# Fitting a nanobody to a strand surface ringed by charges

How does a binder grip a surface that offers mostly small side chains in the middle and charges of both signs around the edge? That was the problem posed by this site on a DUF386 domain-containing protein from Gammaproteobacteria. Such a surface offers little hydrophobic bulk, and covering a charge without giving it a partner costs energy.

The target sequence was: MITGNLSTLTMATLPPVLAGLLARPEHRLAALQARDDGRIQPEGESWFCTLSPACTAPAETRHTEFHRQYLDIQILLTGEEIVHFSCADARNQQAEERKPDLFIVDQPQLPHSVRLQPGDFVIFYPGEAHQALCAAGEAAAVRKSVFKIPLAMLESRA

The starting nanobody was: EVQLLESGGGEVQPGGSLRLSCAASGFTFSLPAVHWYRQAPGKQREWVSTILIGDVTRYASSVKGRFTISRDNAKNTLYLQMSSLRAEDTAVYYCAKASHYGSTIDDLDYWGQGTLVTVKP

The two are predicted to dock like this:
Amino acid sequence: MITGNLSTLTMATLPPVLAGLLARPEHRLAALQARDDGRIQPEGESWFCTLSPACTAPAETRHTEFHRQYLDIQILLTGEEIVHFSCADARNQQAEERKPDLFIVDQPQLPHSVRLQPGDFVIFYPGEAHQALCAAGEAAAVRKSVFKIPLAMLESRA
Amino acid sequence: EVQLLESGGGEVQPGGSLRLSCAASGFTFSLPAVHWYRQAPGKQREWVSTILIGDVTRYASSVKGRFTISRDNAKNTLYLQMSSLRAEDTAVYYCAKASHYGSTIDDLDYWGQGTLVTVKP
């Protein structure tokens, strides 16, 4: 798990491929905020990005998930969000695959949390359980961008 | 049993107006984000508008200022008021929602059957 802010990418000590991706002009906070919602996958890229509004809810009503194939870069664009997470590998825990590469943990134990503000990001590697869209008070509207990065993109070290 | 049913589509002249409705059953509109999407012939579905908790609204740049999303919680109905319609607005319009697990088109588990809007050239 890595957390940081788009305005200070070098402080997050990102893997070079992720730092390069997030440094692109079209991925600055203002550029993402101005963009329409939907899925973005530039021609020839193996990663994709989604921009979407969402609603936060009390943590007890939010599911906990992990992935096996993709790494998540979750960027808050507007509003405020709490994400609960664990640094333990959840891939050996009891879980249900609800959709391709979306595993819902039956009995999550999430000792950590991060409170995101606009421009903040959190990165979850495959196996890192996380519970997103938790309310930082009352349930509220947010907007977020989620990059899905295939693990192979990080493992290319020829 | 979540069901979504769109209505109000039809033919209209350029510059005209239509009001689409989406009746919902099996859930209430007051909590989840609910969306309008559209699909023109031969194109992918594209996002049009969203209404969120607290009646926060968002619009695609192509429709902003011309379309208004709203809901009536007493009738459990989502609306899309369309005005200043153009030929490029011709599409099948869908209402949609997620099942609580995501926020993108790939996460939208519930869709209506769609209602056709045709703007005559």

Residues are numbered sequentially along each chain, not by an antibody scheme. Every structure and every change in binding described here was predicted, and none was measured.

At the start, the binder's CDR2 residues T50, L52, I53 and V56 covered a patch around target P53, C55 and A141. Binder R58 paired with target D37, while framework residues W47 and S61 met target D37 and D36, respectively. CDR3 touched target T50 and S52, and its aspartates reached target R39 and K99.

## Round 1: H100G

The CDR3 mutation H100G scored level with the starting design, which was retained. The histidine had only grazed target R62 and H63, and glycine made no consistent contact, so there was apparently little to lose.

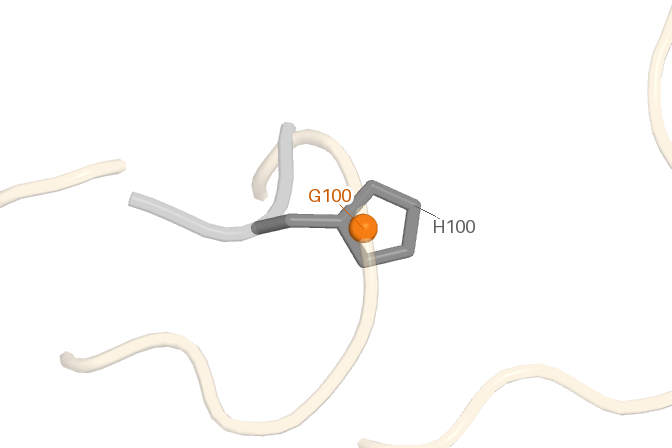
H100G, with no target residue near enough to draw; close-ups show the old side chain in gray, the new in orange and target residues in blue. Dashes in these pictures mark polar contacts in a single prediction; some don't hold up in repeat predictions, and the text doesn't count them.

## Round 2: R58Q

In CDR2, R58Q was computed to be strongly unfavorable. Arginine had formed a salt bridge with target D37 and rested against target P53 and R143. With neutral glutamine, the binder could not be placed reliably, suggesting that the bridge outweighed any repulsion from R143.

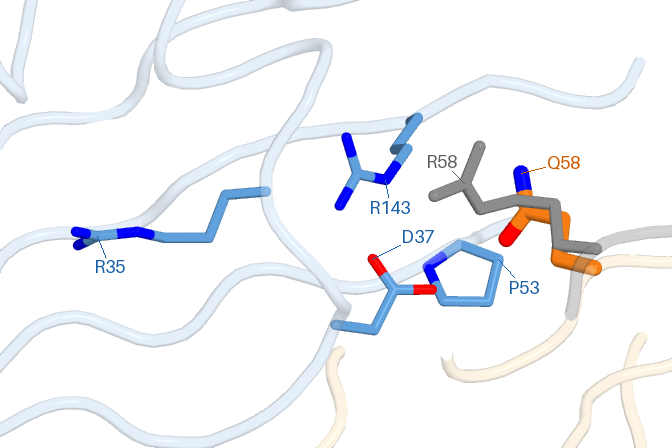
R58Q with target R35, D37, P53 and R143.

## Round 3: V56I

V56I left predicted binding essentially unchanged and was not kept. This CDR2 valine had sat against target A141, which the larger isoleucine only brushed. An extra carbon bought no extra packing.

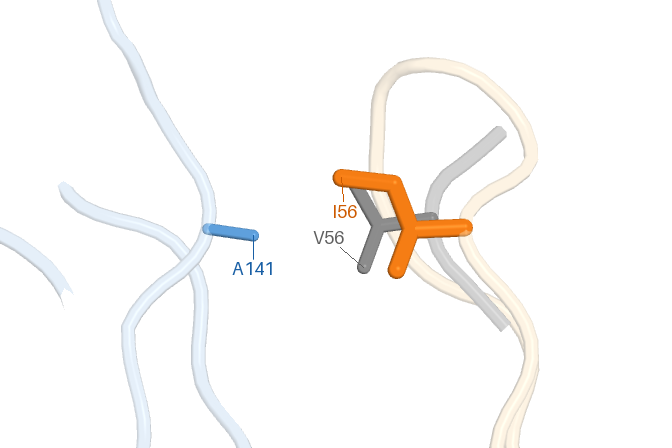
V56I beside target A141.

## Round 4: R58Y

R58Y scored far below the starting design. Tyrosine could offer a broad ring but no positive charge for target D37, and no dependable binding arrangement emerged. Bulk, it seemed, could not replace the salt bridge.

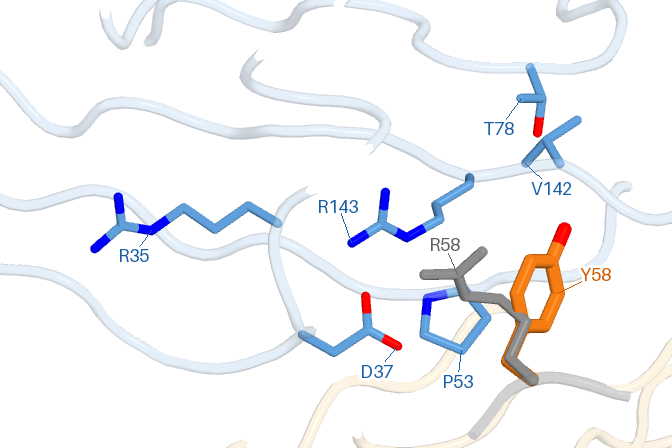
R58Y with target residues including D37, P53 and R143.

## Round 5: T104A

T104A was computed to be neutral, so the starting design stayed. The CDR3 threonine had leaned on target T50, whereas alanine just skimmed target S52. That packing probably contributed little in this design.

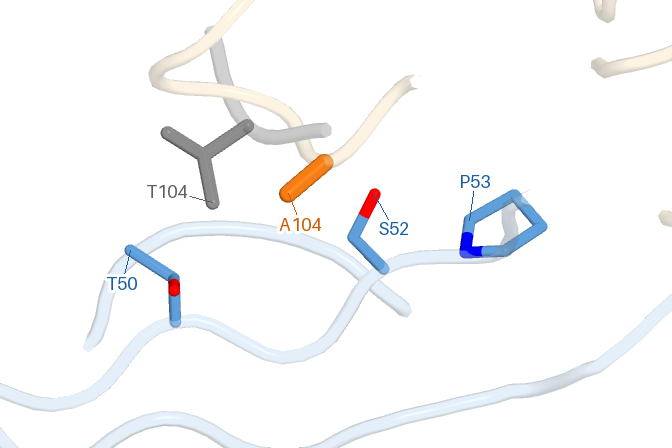
T104A with target T50, S52 and P53.

## Round 6: I105L

With I105L, the nanobody was expected to be a much stronger binder, and it became the best design so far. Isoleucine at this CDR3 position had made no lasting contact. Leucine nestled against target D37, S52 and P53 and made a backbone hydrogen bond to S52, while binder R58 gained packing against D37.

Why should isomers differ so much? Isoleucine branches next to the backbone and leucine one carbon farther out, which may have let the loop settle against the target's strand.

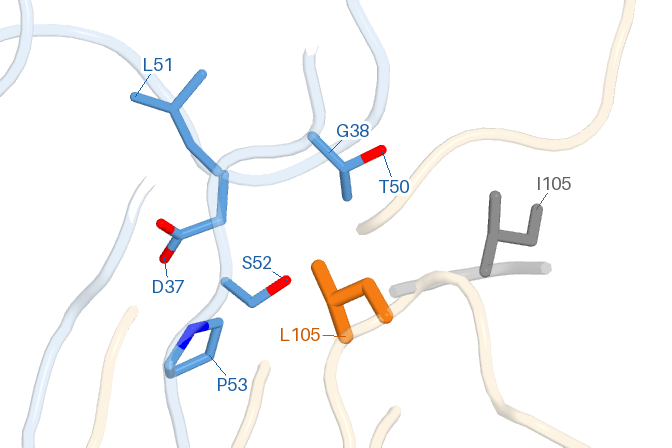
I105L, with the old binder laid onto the new pose, near target D37, T50, S52 and P53.

## Round 7: L52A

L52A scored far below the best design so far, which now carried I105L. This CDR2 leucine had spanned target P53, A54, C55 and A141; alanine hardly reached the last two. Other contacts shifted, with binder L105 losing target P53 and binder Y101 gaining a backbone hydrogen bond to target H63. The leucine may therefore have helped seat the whole binder.

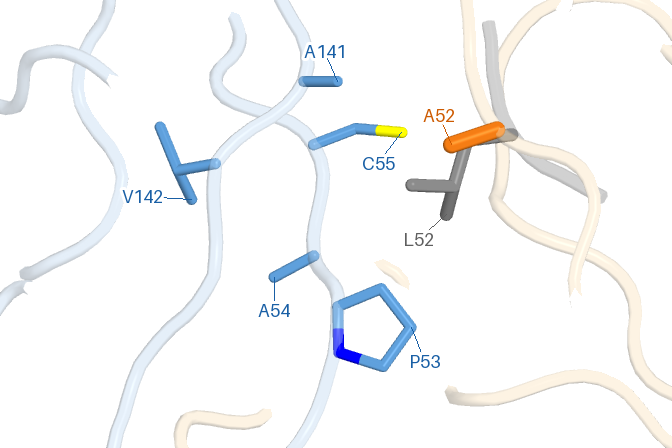
L52A with target P53, A54, C55, A141 and V142.

## Round 8: L52N

L52N was expected to give a weaker binder. Asparagine kept contact with target A141 and hydrogen-bonded to the backbone of target A54, but gave up the packing on P53 and C55. The penalty was milder than with alanine, yet a polar bond apparently could not replace the hydrophobic cover.

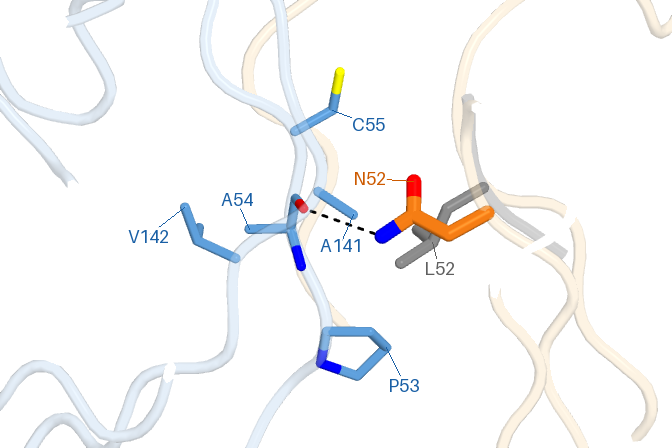
L52N near target P53, A54, C55 and A141.

## Round 9: H100E

H100E scored about the same as the best design so far and was not carried forward. Glutamate exchanged glancing contacts with target H63 and R98 for a salt bridge to R98. An exposed ion pair often only repays the cost of displacing water, which may have been the case here.

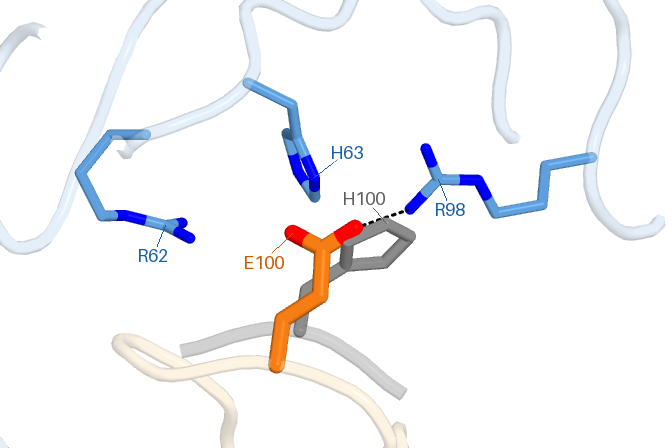
H100E with target R62, H63 and R98.

## Round 10: S103R

In CDR3, S103R was computed to be unfavorable. Serine had by now been only lightly touching target P53, A54 and L133. Arginine hydrogen-bonded to target H63 but brought its positive charge close to target R62 and R98, and repulsion probably outweighed the new bond.

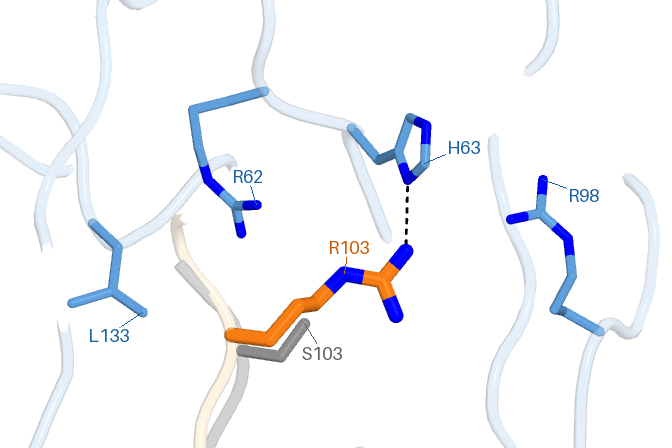
S103R among target R62, H63, R98 and L133.

## Round 11: D106V

The D106V variant was expected to be a much weaker binder. In the best design so far, this CDR3 aspartate lay against target T50 and hydrogen-bonded to it. Valine held no stable contact and, among other shifts, binder L105 lost its packing on target D37 and P53. Removing a polar anchor seemed to unsettle its neighbor too.

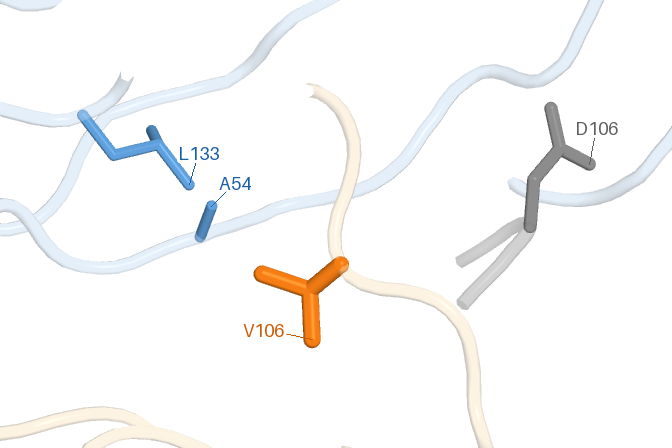
D106V, with the old binder laid onto the new pose, and target A54 and L133.

## Round 12: G102W

G102W scored far below the best design so far. Glycine and tryptophan both made only marginal contact with target C55, R62 and L133, so the contacts did not explain the loss. Perhaps CDR3 needed glycine's small size or backbone freedom.

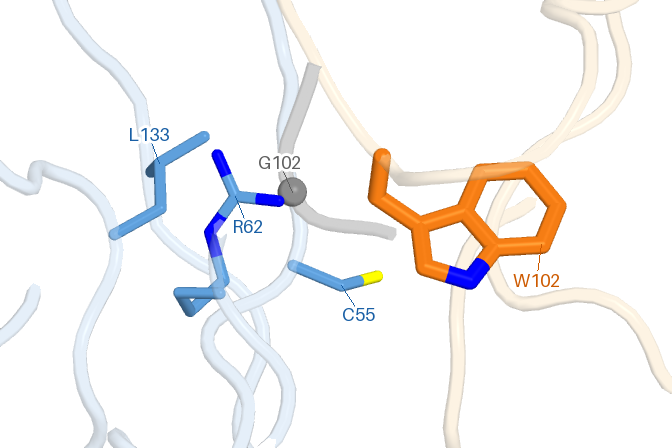
G102W with target C55, R62 and L133.

## Round 13: D106E

D106E was computed to be unfavorable. Glutamate preserved the hydrogen bond and packing with target T50 and even added a salt bridge to target R39. Those contacts left the decline unexplained, a reminder that an additional bond need not improve a design.

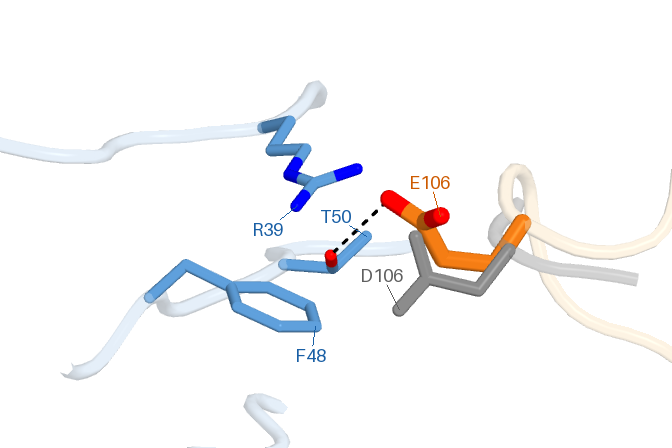
D106E with target R39, F48 and T50.

## Round 14: L105K

With L105K, the design was expected to be a far weaker binder. Leucine had fitted against target D37, S52 and P53, but the lysine variant gave no trustworthy placement. Despite the nearby acid, this spot seemed to prefer a suitably shaped nonpolar group to a flexible cation.

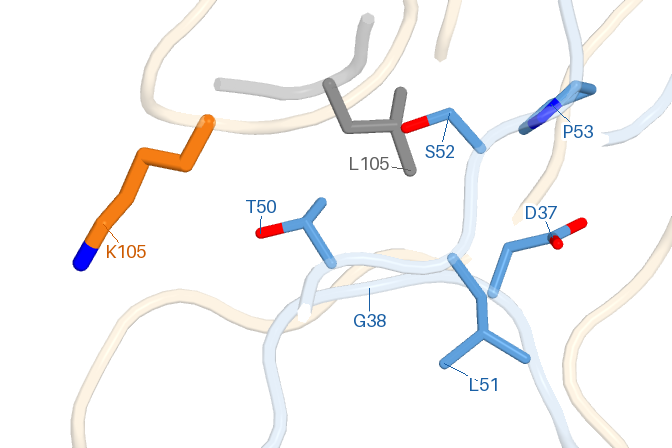
L105K, with the variant laid onto the earlier design's pose, near target D37, S52 and P53.

## Round 15: R58N

R58N was computed to be highly unfavorable. Short, neutral asparagine lost the salt bridge and scarcely reached target D37 and R143. Like glutamine and tyrosine before it, it pointed to a need for arginine's combination of reach and charge.

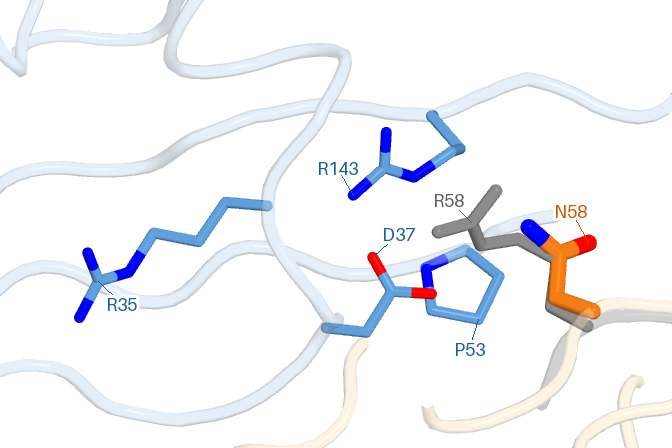
R58N with target R35, D37, P53 and R143.

## Round 16: D106Q

D106Q scored on a par with the best design so far, and aspartate stayed. Glutamine kept both the hydrogen bond and the packing with target T50, suggesting that polar contact mattered more here than negative charge. Since glutamine is as long as glutamate, length alone could not account for the D106E result.

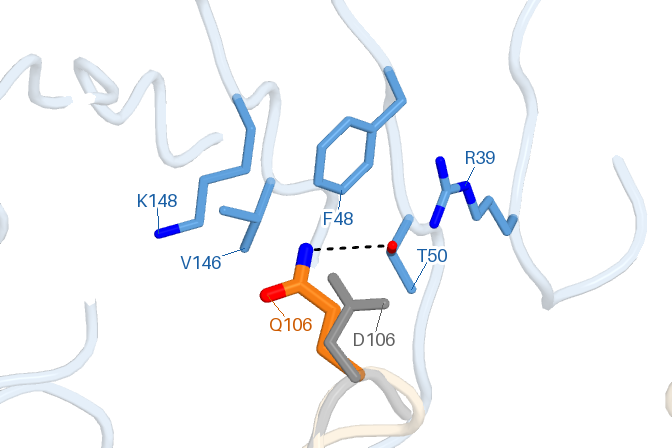
D106Q with target R39, F48, T50, V146 and K148.

## Round 17: S103E

S103E scored above the best design so far and was carried forward alongside I105L. Where serine had made only faint contacts, glutamate formed a salt bridge with target R62, hydrogen-bonded to target H63 and lay against H63 and L133. Arginine had also bonded to H63, so the sign of the charge was the likely difference. The nearby target E65 did not cancel the predicted gain.

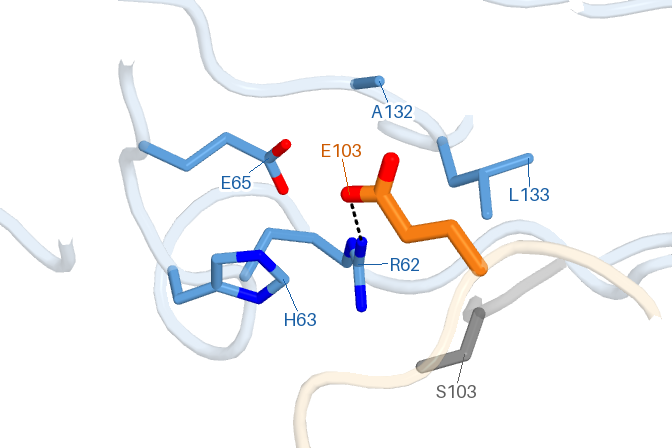
S103E among target R62, H63, E65, A132 and L133.

## Round 18: L108I

Added to that double mutant, L108I was computed to be unfavorable and was dropped. The CDR3 leucine had no persistent target contact, and isoleucine merely grazed target K99. Elsewhere, binder Y101 and T104 gained contacts, but binder E103 lost its hydrogen bond and packing with target H63. Branching beside the backbone may have reshaped the loop.

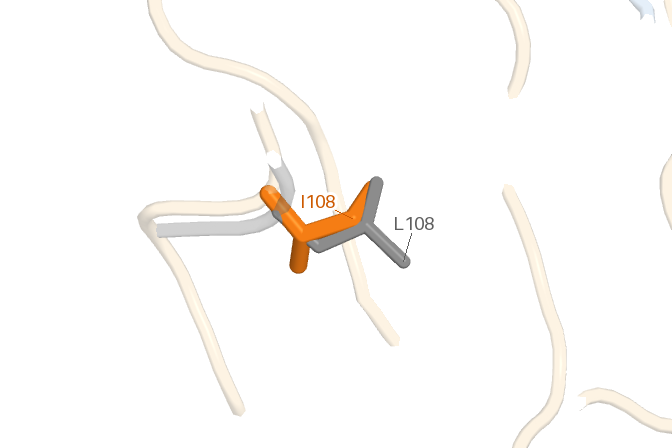
L108I, with no target residue near enough to draw.

## What this target wants from a binder

The best design overall carried I105L and S103E. It scored far above the start, and its interface was predicted with confidence.

Its sequence was: EVQLLESGGGEVQPGGSLRLSCAASGFTFSLPAVHWYRQAPGKQREWVSTILIGDVTRYASSVKGRFTISRDNAKNTLYLQMSSLRAEDTAVYYCAKASHYGETLDDLDYWGQGTLVTVKP

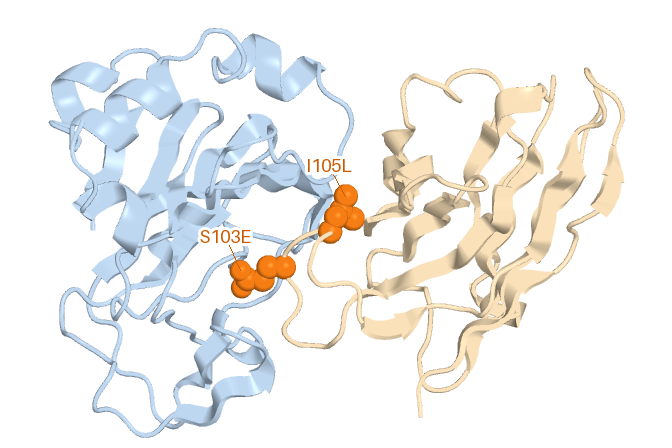
The final complex, with the target in pale blue, the binder in pale orange and the side chains from I105L and S103E as orange spheres.

At the center, the predictions favored leucines at binder positions 52 and 105, both meeting target P53 and covering the small residues around it. At the rim, they favored matched charges: binder R58 for target D37, and binder E103 for target R62. Binder position 106 did best with aspartate or glutamine hydrogen-bonding to target T50. Binder D107 and D109 paired with target K99 in the final model, although neither was tested, while binder positions 56, 100 and 104 tolerated the mutations tried.

The predictions disfavored removing the arginine at binder position 58, making 52 small or polar, putting a positive charge at 103 or 105, and placing valine or glutamate at 106. They also argued against replacing binder G102 with a bulky ring or choosing isoleucine over leucine at 105 or 108, probably because the shape of CDR3 determined whether its side chains could reach their partners.